# Designing a nanobody against a putative ABC transporter

The target is a putative ABC transporter from Magnetofaba australis, possibly a single domain of it: MRNLSAHAEYGNGALFQGVSFELNPGESLAITAPEGGGKSHLLRLLAGLETPSAGEILLDGRPIASIAEPIRARRLGVVFSQPWEQFIAHDPWREVAMGVLAQGVESEALKQRVTQALQQTPLPQSLWRAPLERLSHGQAYWVMFAAALAMQPALLLLDEPGALLSETGEAHLVDLLHAQPQMARIVFTSRAARAQRMAAKHLSLGEGLGETNVK

The starting nanobody, numbered sequentially rather than by an antibody scheme: QVQLQESGGGLVQAGGSLTLSCAVSGLTLDYYIFGWFRQAPGKEREFVAAISWILGNAYYTDSVKGRFTISRDNAKNTVFLQMNSLKPEDTAVYYCAALSIYGGRGPTKPENYQYWGQGTQVTVSS

The predicted pose of the binder on its target:
């Protein structure tokens, strides 16, 4: 059964693109394009935040546009490239807990989910209750990543993952992603080497419209 | 169907107070952040305050800190903006908006919000 099926066309100003691929549970896909080549638009389409010009995007076999936000969010997570514009809570623990609480998870189960997500990151436990403004950009990125993991999505969309991290941090991220065999992922990046390290399947947008490894 | 309905706007003298309300229907509120935005004539819509329904924590733009308080009432499905020490520069149409916590962007950007009310006018005379 497919987690995501995308057979759609979309436009952004003068750029009109099509995409056609399917992603099975646990599979990984890298979508590459030059800067300004439509990666952000496609990410928003796949997340159900925008509607394609033609065709459809199916999440777990259902048109993503027909899925209510709370139900979609239990299946699909998004990690954007810049954490500071995303935060609403005051510290990492609360930021990670927010989505889990909204799912109705409380008390010891909440603590276990949040703790497990944060423990997968290199964010020191001493910072879990520190004000978010004291974090480095890389540490803030890990909070954003942990918040997505804590919701246990079946599919994770990642925008330029690791761009705020050191080489060591990016290596940790690669290992963490490979340790998630049940979670499908789509990595959006302009860097071929990042695509190669983070995903098994690849699709390029920068050379016009086309399919590379989807059918 | 989702509805956000603002009320409580009006004319008030500088230094006065006003409470705006935003009644929400058609949403599972725990999944949303609620924001107040304002737009003065000839200006862009700007962020005022936001509250996470599930956490209850609040954010404010610098110019209203200490004067405005955002809150919510679970029993009434209502978000409030208490505005104290009002100044003529607070004059604007005030909008209530809802942002999903799962679709996750910053609460200060109006383009991230999925649902909007019709707005209520606040006028502060000097």
């Amino acid at each position: 059964m497919r987690n995501l099926s995308a057979h759609a066309e979309y436009g952004n100003g003068a750029l009109f693109q099509g995409v056609s691929f399917e992603l099975n549970p646990g599979e990984s896909l890298a979508i590459t394009a030059p800067e300004g080549g439509g990666k952000s638009h496609l990410l928003r389409l796949l997340a159900g935040l925008e509607t394609p010009s033609a065709g459809e995007i199916l999440l777990d076999g259902r048109p993503i546009a027909s899925i209510a936000e709370p139900i979609r969010a239990r299946r699909l997570g998004v990690v954007f490239s810049q954490p500071w514009e995303q935060f609403i809570a005051h510290d990492p623990w609360r930021e990670v807990a927010m989505g889990v609480l909204a799912q109705g998870v409380e008390s010891e189960a909440l603590k276990q989910r949040v703790t497990q997500a944060l423990q997968q990151t290199p964010l020191p436990q001493s910072l879990w209750r520190a004000p978010l403004e004291r974090l480095s950009h890389g540490q803030a990125y890990w909070v954003m990543f942990a918040a997505a993991l804590a919701m246990q999505p079946a599919l994770l969309l990642l925008d330029e993952p690791g761009a705020l991290l050191s080489e060591t941090g990016e290596a940790h991220l690669v290992d963490l992603l490979h340790a998630q065999p049940q979670m499908a992922r789509i990595v959006f990046t302009s860097r071929a080497a990042r695509a190669q390290r983070m995903a098994a399947k690849h699709l390029s947008l920068g050379e016009g419209l086309g399919e590379t490894n989807v059918k | 169907q989702v509805q956000l309905q603002e009320s409580g706007g009006g004319l008030v003298q500088a230094g006065g107070s006003l409470t705006l309300s935003c009644a929400v229907s058609g949403l599972t509120l725990d999944y949303y952040i609620f924001g107040w935005f304002r737009q003065a004539p000839g200006k862009e819509r700007e962020f005022v305050a936001a509250i996470s329904w599930i956490l209850g924590n609040a954010y404010y733009t610098d110019s209203v800190k200490g004067r405005f308080t955002i809150s919510r009432d679970n029993a009434k499905n209502t978000v409030f903006l208490q505005m104290n020490s009002l100044k003529p520069e607070d004059t604007a149409v005030y909008y209530c908006a809802a942002l999903s916590i799962y679709g996750g962007r910053g609460p200060t950007k109006p383009e991230n919000y999925q649902y909007w009310g019709q707005g209520t006018q606040v006028t502060v005379s000097s």

Every structure and outcome here is a computed prediction, not a laboratory measurement.

## Across the binding loops

Round 1. What is the predicted consequence of Tyr31Val/Leu55Met/Lys109Arg for binding?

Result: Decline. In CDR1, Tyr31 rests against target Pro70 and Ala102, whereas valine reaches only Pro70. Met55 in CDR2 adds target Arg94 to its Met98 contact, and Arg109 in CDR3 forms a salt bridge with target Glu85. Binder Asn57, however, loses its hydrogen bond to the target's Ile88 backbone. The losses may outweigh the gains, and the starting design stays.

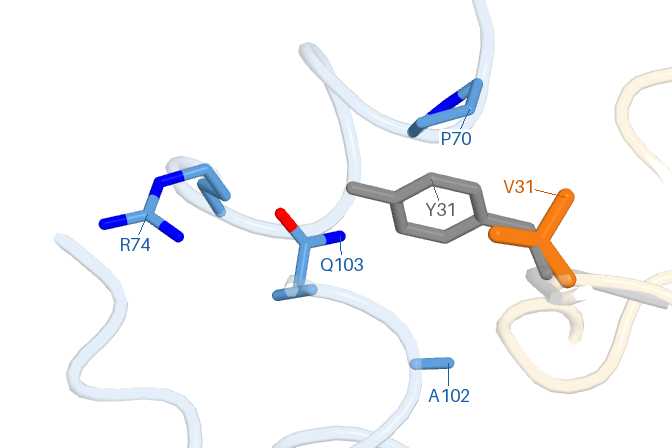
Tyr31Val near target Pro70, Arg74, Ala102 and Gln103, with the old side chain gray, the new one orange and target residues blue. Only one of the repeated predictions is pictured each time, with dashes for its possible hydrogen bonds; the text counts only contacts that most of the models share.

Round 2. Suppose we might order the Gly103Ser variant: is it predicted to bind better or worse than the starting design?

Result: Better. In CDR3, Gly103 only grazes target Leu49 and Phe80, while Ser103 hydrogen-bonds through its backbone to target Glu69. Binder Ala58 and Tyr59 also gain hydrogen bonds, to target His90 and the Ile88 backbone respectively. Serine is less flexible than glycine and may steady the loop. This becomes the best design so far.

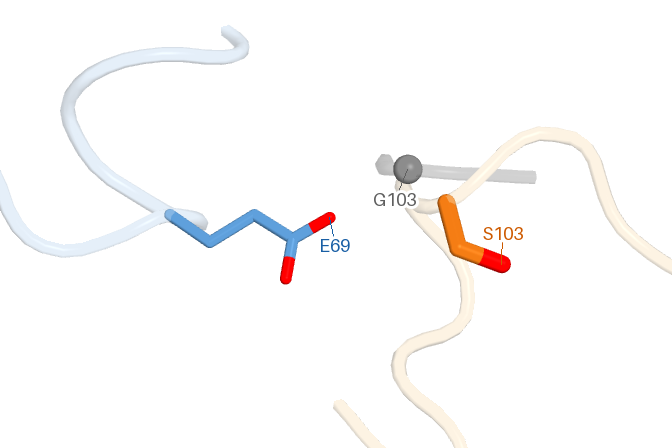
Gly103Ser beside target Glu69.

Round 3. Does Tyr31Asn/Ser52Ile/Asn57Asp tend to improve or spoil predicted binding?

Result: Seemingly neither. In CDR2, Ile52 packs against target Ile88 and Met98, where serine hardly made contact. Asp57 trades the bond to target Ile88 for one to the His90 backbone and a salt bridge with Arg94. Meanwhile, Asn31 lets go of target Ala102, and binder Tyr102 of target Gly99. These changes may cancel, and the edits are set aside.

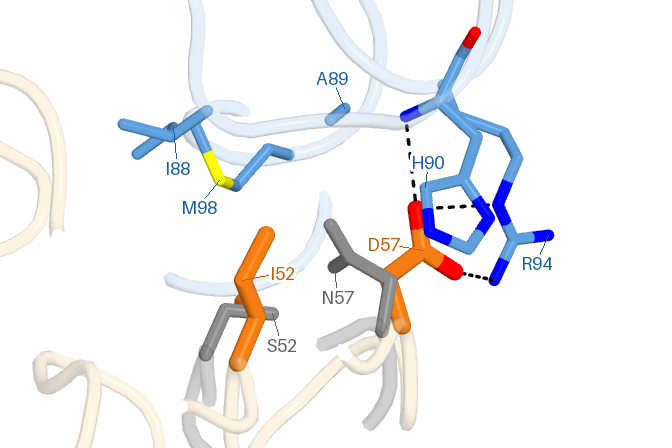
Asn57Asp and Ser52Ile with target Ile88, Ala89, His90, Arg94 and Met98.

## The helical face and its surroundings

Round 4. Does Ile54Leu/Tyr102Leu/Arg105Tyr favor or disfavor binding in the prediction?

Result: It strongly disfavors it. Beforehand, Ile54 in CDR2 contacts target Leu101 and Ala102, and Arg105 in CDR3 skims the surface. Binder Tyr102 lies across target Glu69, Pro70, Ala73 and Met151, hydrogen-bonding to Gln103 and the Gly99 backbone. The variant cannot be placed reliably, so losing that tyrosine is only a suspected cause.

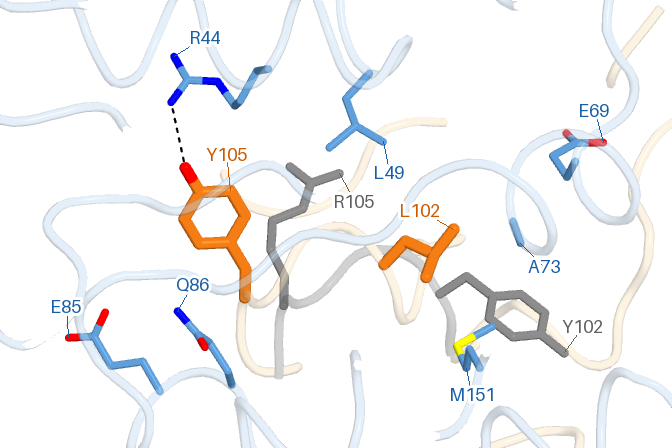
Tyr102Leu and Arg105Tyr amid target Leu49, Glu69, Ala73, Glu85, Gln86 and Met151.

Round 5. Which word fits the predicted binding of Tyr102Asn: stronger or weaker?

Result: Weaker. Asparagine retains only target Ala73 from the tyrosine's broad footprint and finds a hydrogen bond to the target's Leu76 backbone. This single edit suggests that a small polar group cannot replace a ring that covers the helical surface while its hydroxyl reaches polar partners. Tyr102 stays.

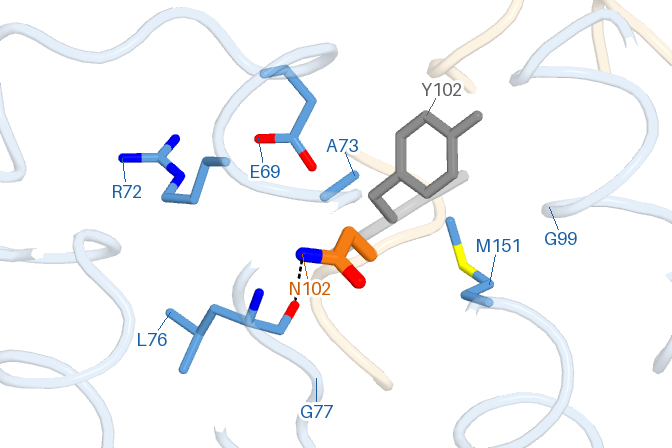
Tyr102Asn among target Glu69, Ala73, Leu76, Gly99 and Met151.

Round 6. What verdict describes the predicted effect of Tyr31Leu on binding?

Result: Decline. Leucine touches target Pro70 and Ala102 just as tyrosine does, so the local contacts do not explain the drop. Farther away, binder Ala58 loses its backbone bond to target His90, perhaps reflecting a small shift in the pose.

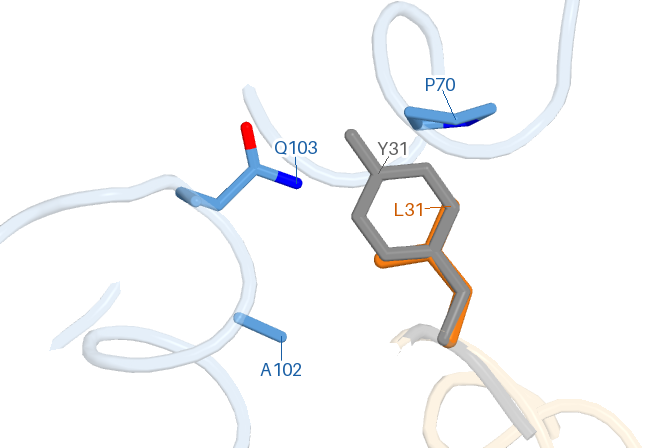
Tyr31Leu beside target Pro70, Ala102 and Gln103.

Round 7. Before we order Ile54Leu, should we expect it to bind better or worse than the best design so far?

Result: Worse; predicted binding drops. Both isomers pack against target Leu101 and Ala102. Binder Asn57 gains contact with target His90, while binder Ala58 again loses its bond there. Isoleucine branches nearer the backbone and may fit better, though the contacts leave the cause open.

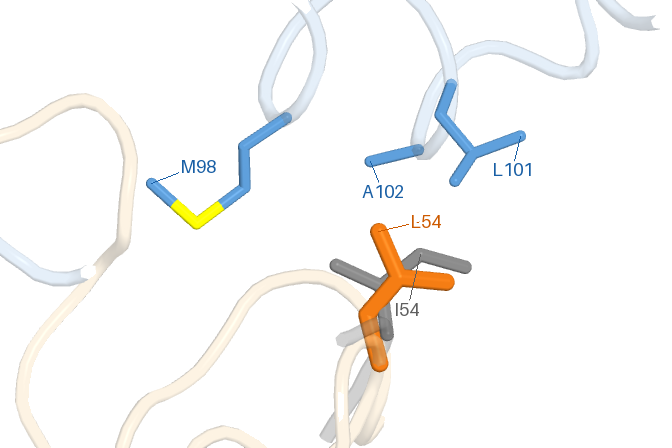
Ile54Leu beside target Met98, Leu101 and Ala102.

## The strand, loop and helix contacts

Round 8. Would you say Gly104His/Lys109Ile/Gln114Ser tends to improve or spoil predicted binding?

Result: It seems to do neither. In CDR3, His104 fills space glycine leaves empty, against target Val78 and Phe80. Uncharged Ile109 forfeits the salt bridge that lysine makes with target Glu85 in the best design so far, and Ser114 gives up a faint contact with target Glu69. New packing may offset lost charge pairing; nothing is carried forward.

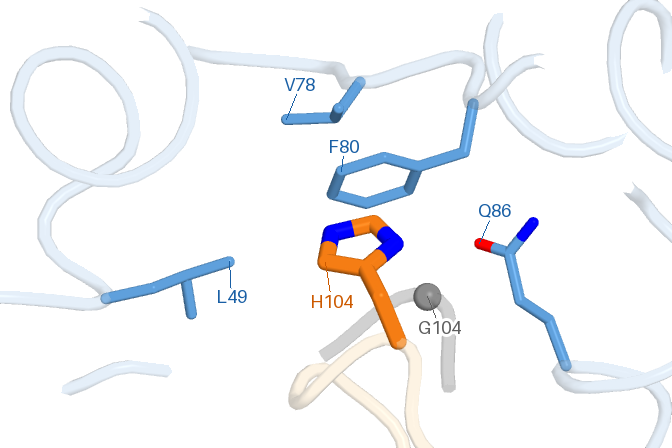
Gly104His near target Leu49, Val78, Phe80 and Gln86.

Round 9. Is Tyr31Leu/Ile33Phe/Ala58Tyr predicted to favor binding or disfavor it?

Result: It disfavors it heavily. No trustworthy pose emerges. Tyr31Leu is already unfavorable alone, and the other edits put bulky rings where binder Ile33 meets target Ile88 and binder Ala58 bonds to target His90. Crowding is plausible but unproven.

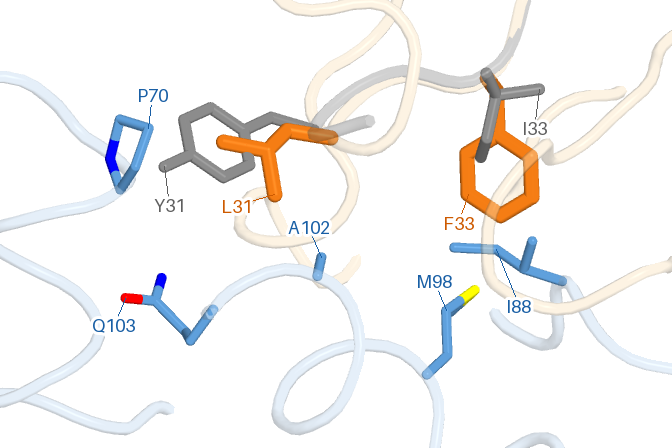
Tyr31Leu and Ile33Phe laid onto the earlier design's pose, with target Pro70, Ile88, Met98 and Ala102.

Round 10. Stronger or weaker: how is Tyr31Trp/Ile101Leu/Tyr102Trp expected to bind?

Result: Much weaker. Trp31 spreads onto target Ala73, Gln103 and Met151, previously covered by binder Tyr102. Trp102 shifts toward target Ala47 and Arg72, without the tyrosine's hydrogen bonds. Leu101 in CDR3 keeps target Met98 but loses Ile88, and binder Ala58 and Tyr59 lose contacts with target His90. The larger rings may win their new contacts by disturbing the overall fit.

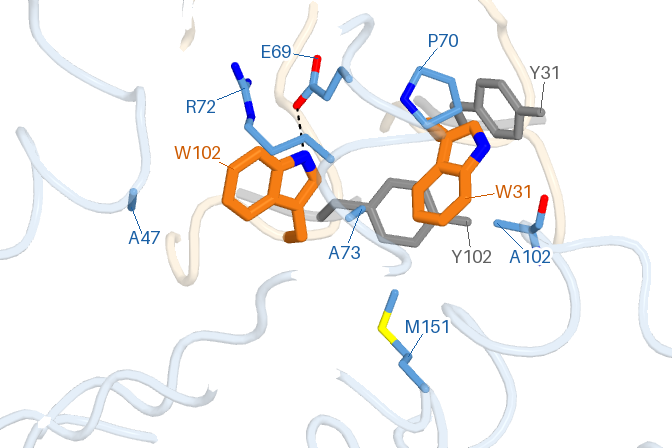
Tyr102Trp and Tyr31Trp with target Ala47, Glu69, Pro70, Arg72, Ala73, Ala102 and Met151.

Round 11. What does Asp30Asn/Tyr31Asn/Asn57Asp do to predicted binding?

Result: Improvement. Asp57 gives up asparagine's bond to the target's Ile88 backbone, but hydrogen-bonds to His90 and pairs its negative charge with Arg94. The two CDR1 asparagines only brush the target, and binder Ala58 and Tyr59 lose hydrogen bonds. The salt bridge is an appealing explanation, yet it also appears in round 3 with no net gain. All three edits are carried forward.

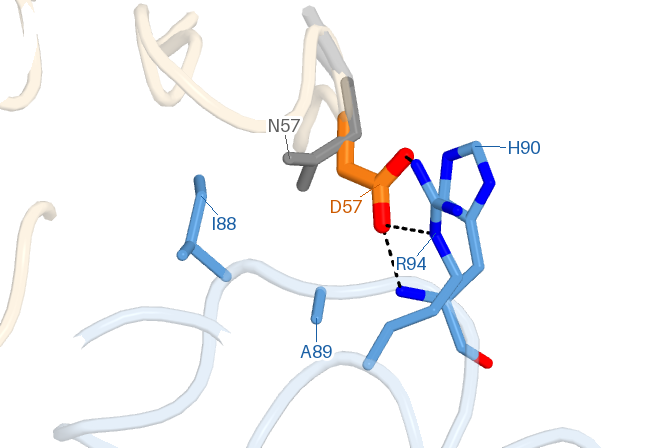
Asn57Asp with target Ile88, Ala89, His90 and Arg94.

Round 12. If we order Gly106Asp, is it predicted to bind better or worse than the best design so far?

Result: Neither; about the same. In CDR3, glycine lightly touches target Glu85 and Gln86, while aspartate packs against Trp84 and hydrogen-bonds to the Glu85 backbone. Binder Ser52 loses contact with target Ile88. Placing an acid near a glutamate may offset the added contacts, and glycine stays.

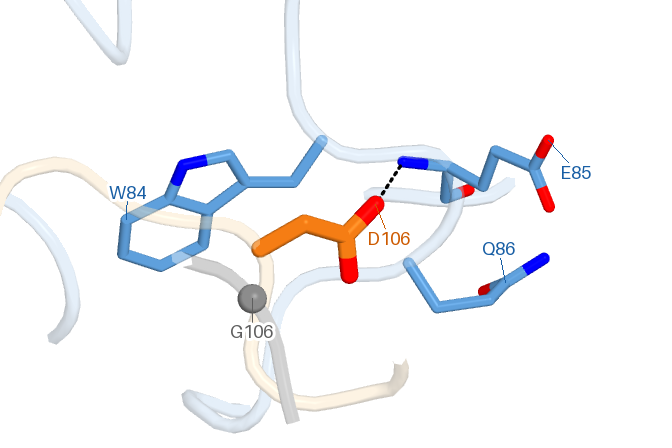
Gly106Asp beside target Trp84, Glu85 and Gln86.

Round 13. Can you tell whether Ile33Val/Ser52Ile/Gly104Tyr tends to improve or spoil predicted binding?

Result: It tends to improve it. Tyr104 covers the nonpolar patch of target Leu49, Val78 and Phe80, which glycine scarcely reaches, and hydrogen-bonds to the Val78 backbone. Val33 draws back from target Ile88, perhaps making room for Ile52, which packs against Ile88, Ala89 and Met98. Binder Ala58 and Tyr59 regain hydrogen bonds, although binder Asp57 loses one. Burying more nonpolar surface probably helps, but no edit can claim sole credit. All three are kept.

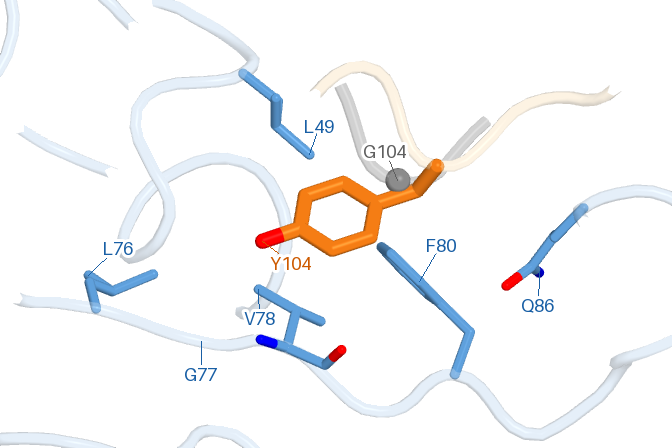
Gly104Tyr against target Leu49, Leu76, Gly77, Val78 and Phe80.

Round 14. Do the predictions have Tyr32Phe/Ala58Arg/Ile101Tyr favoring or disfavoring binding?

Result: Disfavoring it. Phe32 in CDR1 loses a marginal contact with target Glu69, and Arg58 preserves the backbone bond to target His90. Tyr101 adds target Ile88 and Ala102 to isoleucine's Met98 contact. Yet binder Tyr104 loses its hydrogen bond and binder Lys109 its salt bridge, so the bigger side chain may displace CDR3.

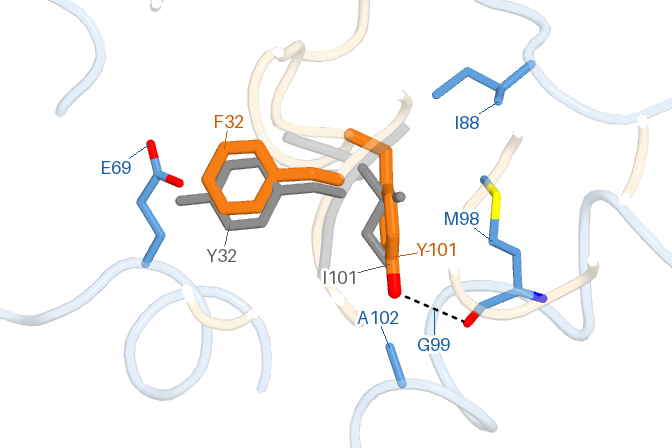
Ile101Tyr and Tyr32Phe with target Glu69, Ile88, Met98, Gly99 and Ala102.

Round 15. Pick the word for the predicted binding of Ile52Asn/Asp57Asn/Tyr102Arg: stronger or weaker?

Result: Far weaker. The edits remove Ile52's nonpolar surface against target Met98, Asp57's charge opposite target Arg94, and Tyr102's ring on target Pro70 and Ala73. With no dependable pose for the variant, their individual costs cannot be separated.

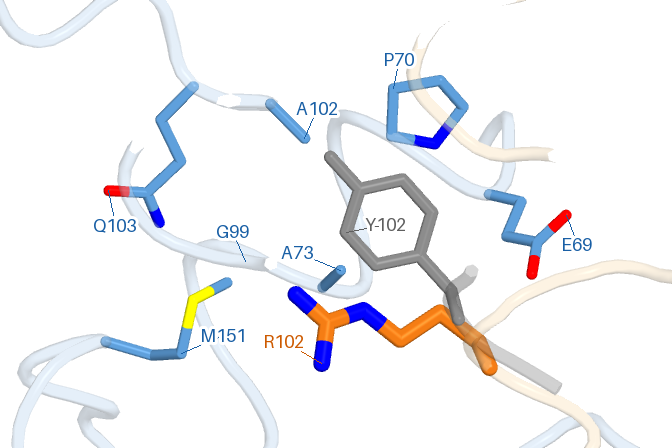
Tyr102Arg among target Glu69, Pro70, Ala73, Gln103 and Met151.

## What this target wants from a binder

The best design overall comes from round 13 and carries Asp30Asn/Tyr31Asn/Ile33Val/Ser52Ile/Asn57Asp/Gly103Ser/Gly104Tyr. It has a confidently modelled interface and is predicted to bind far better than the starting design.

Its sequence is: QVQLQESGGGLVQAGGSLTLSCAVSGLTLNNYVFGWFRQAPGKEREFVAAIIWILGDAYYTDSVKGRFTISRDNAKNTVFLQMNSLKPEDTAVYYCAALSIYSYRGPTKPENYQYWGQGTQVTVSS

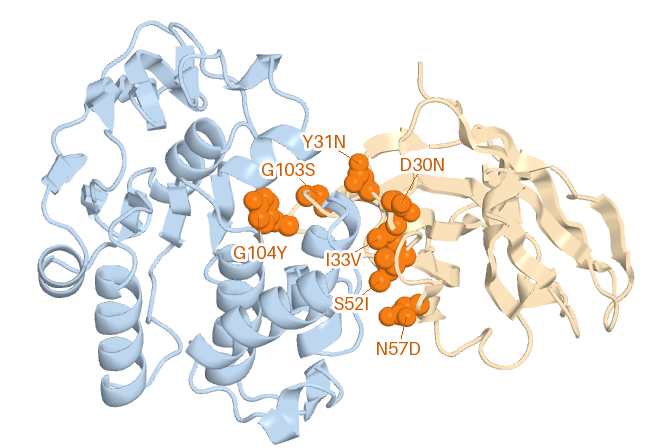
The final complex, with the target pale blue, the binder pale orange and side chains that differ from the start as orange spheres.

The predictions favor an interface carried by CDR2 and CDR3. In CDR2, they favor aliphatic side chains at 52, 54 and 55, against the target's Ile88 and Met98 to Ala102, and an acid at 57 facing target Arg94. Binder Ala58 and Tyr59 add hydrogen bonds along target Ile88 to His90.

In CDR3, they favor tyrosines that both pack and hydrogen-bond: Tyr102 on the target's helical face, and Tyr104 on its Val78 and Phe80 patch. Binder Ile101 rests on target Met98, Ser100 bonds to target Glu69, and Lys109 pairs with target Glu85. Ser103 is the only edit predicted to help on its own; the other retained edits are supported only in combination.

The predictions argue against replacing binder Tyr102, since every variant that does so fares worse, and against leucine at 31 or 54. Combinations that put larger rings at 31, 33, 58 or 101 also fare poorly, a reminder that added bulk and extra contacts need not strengthen predicted binding.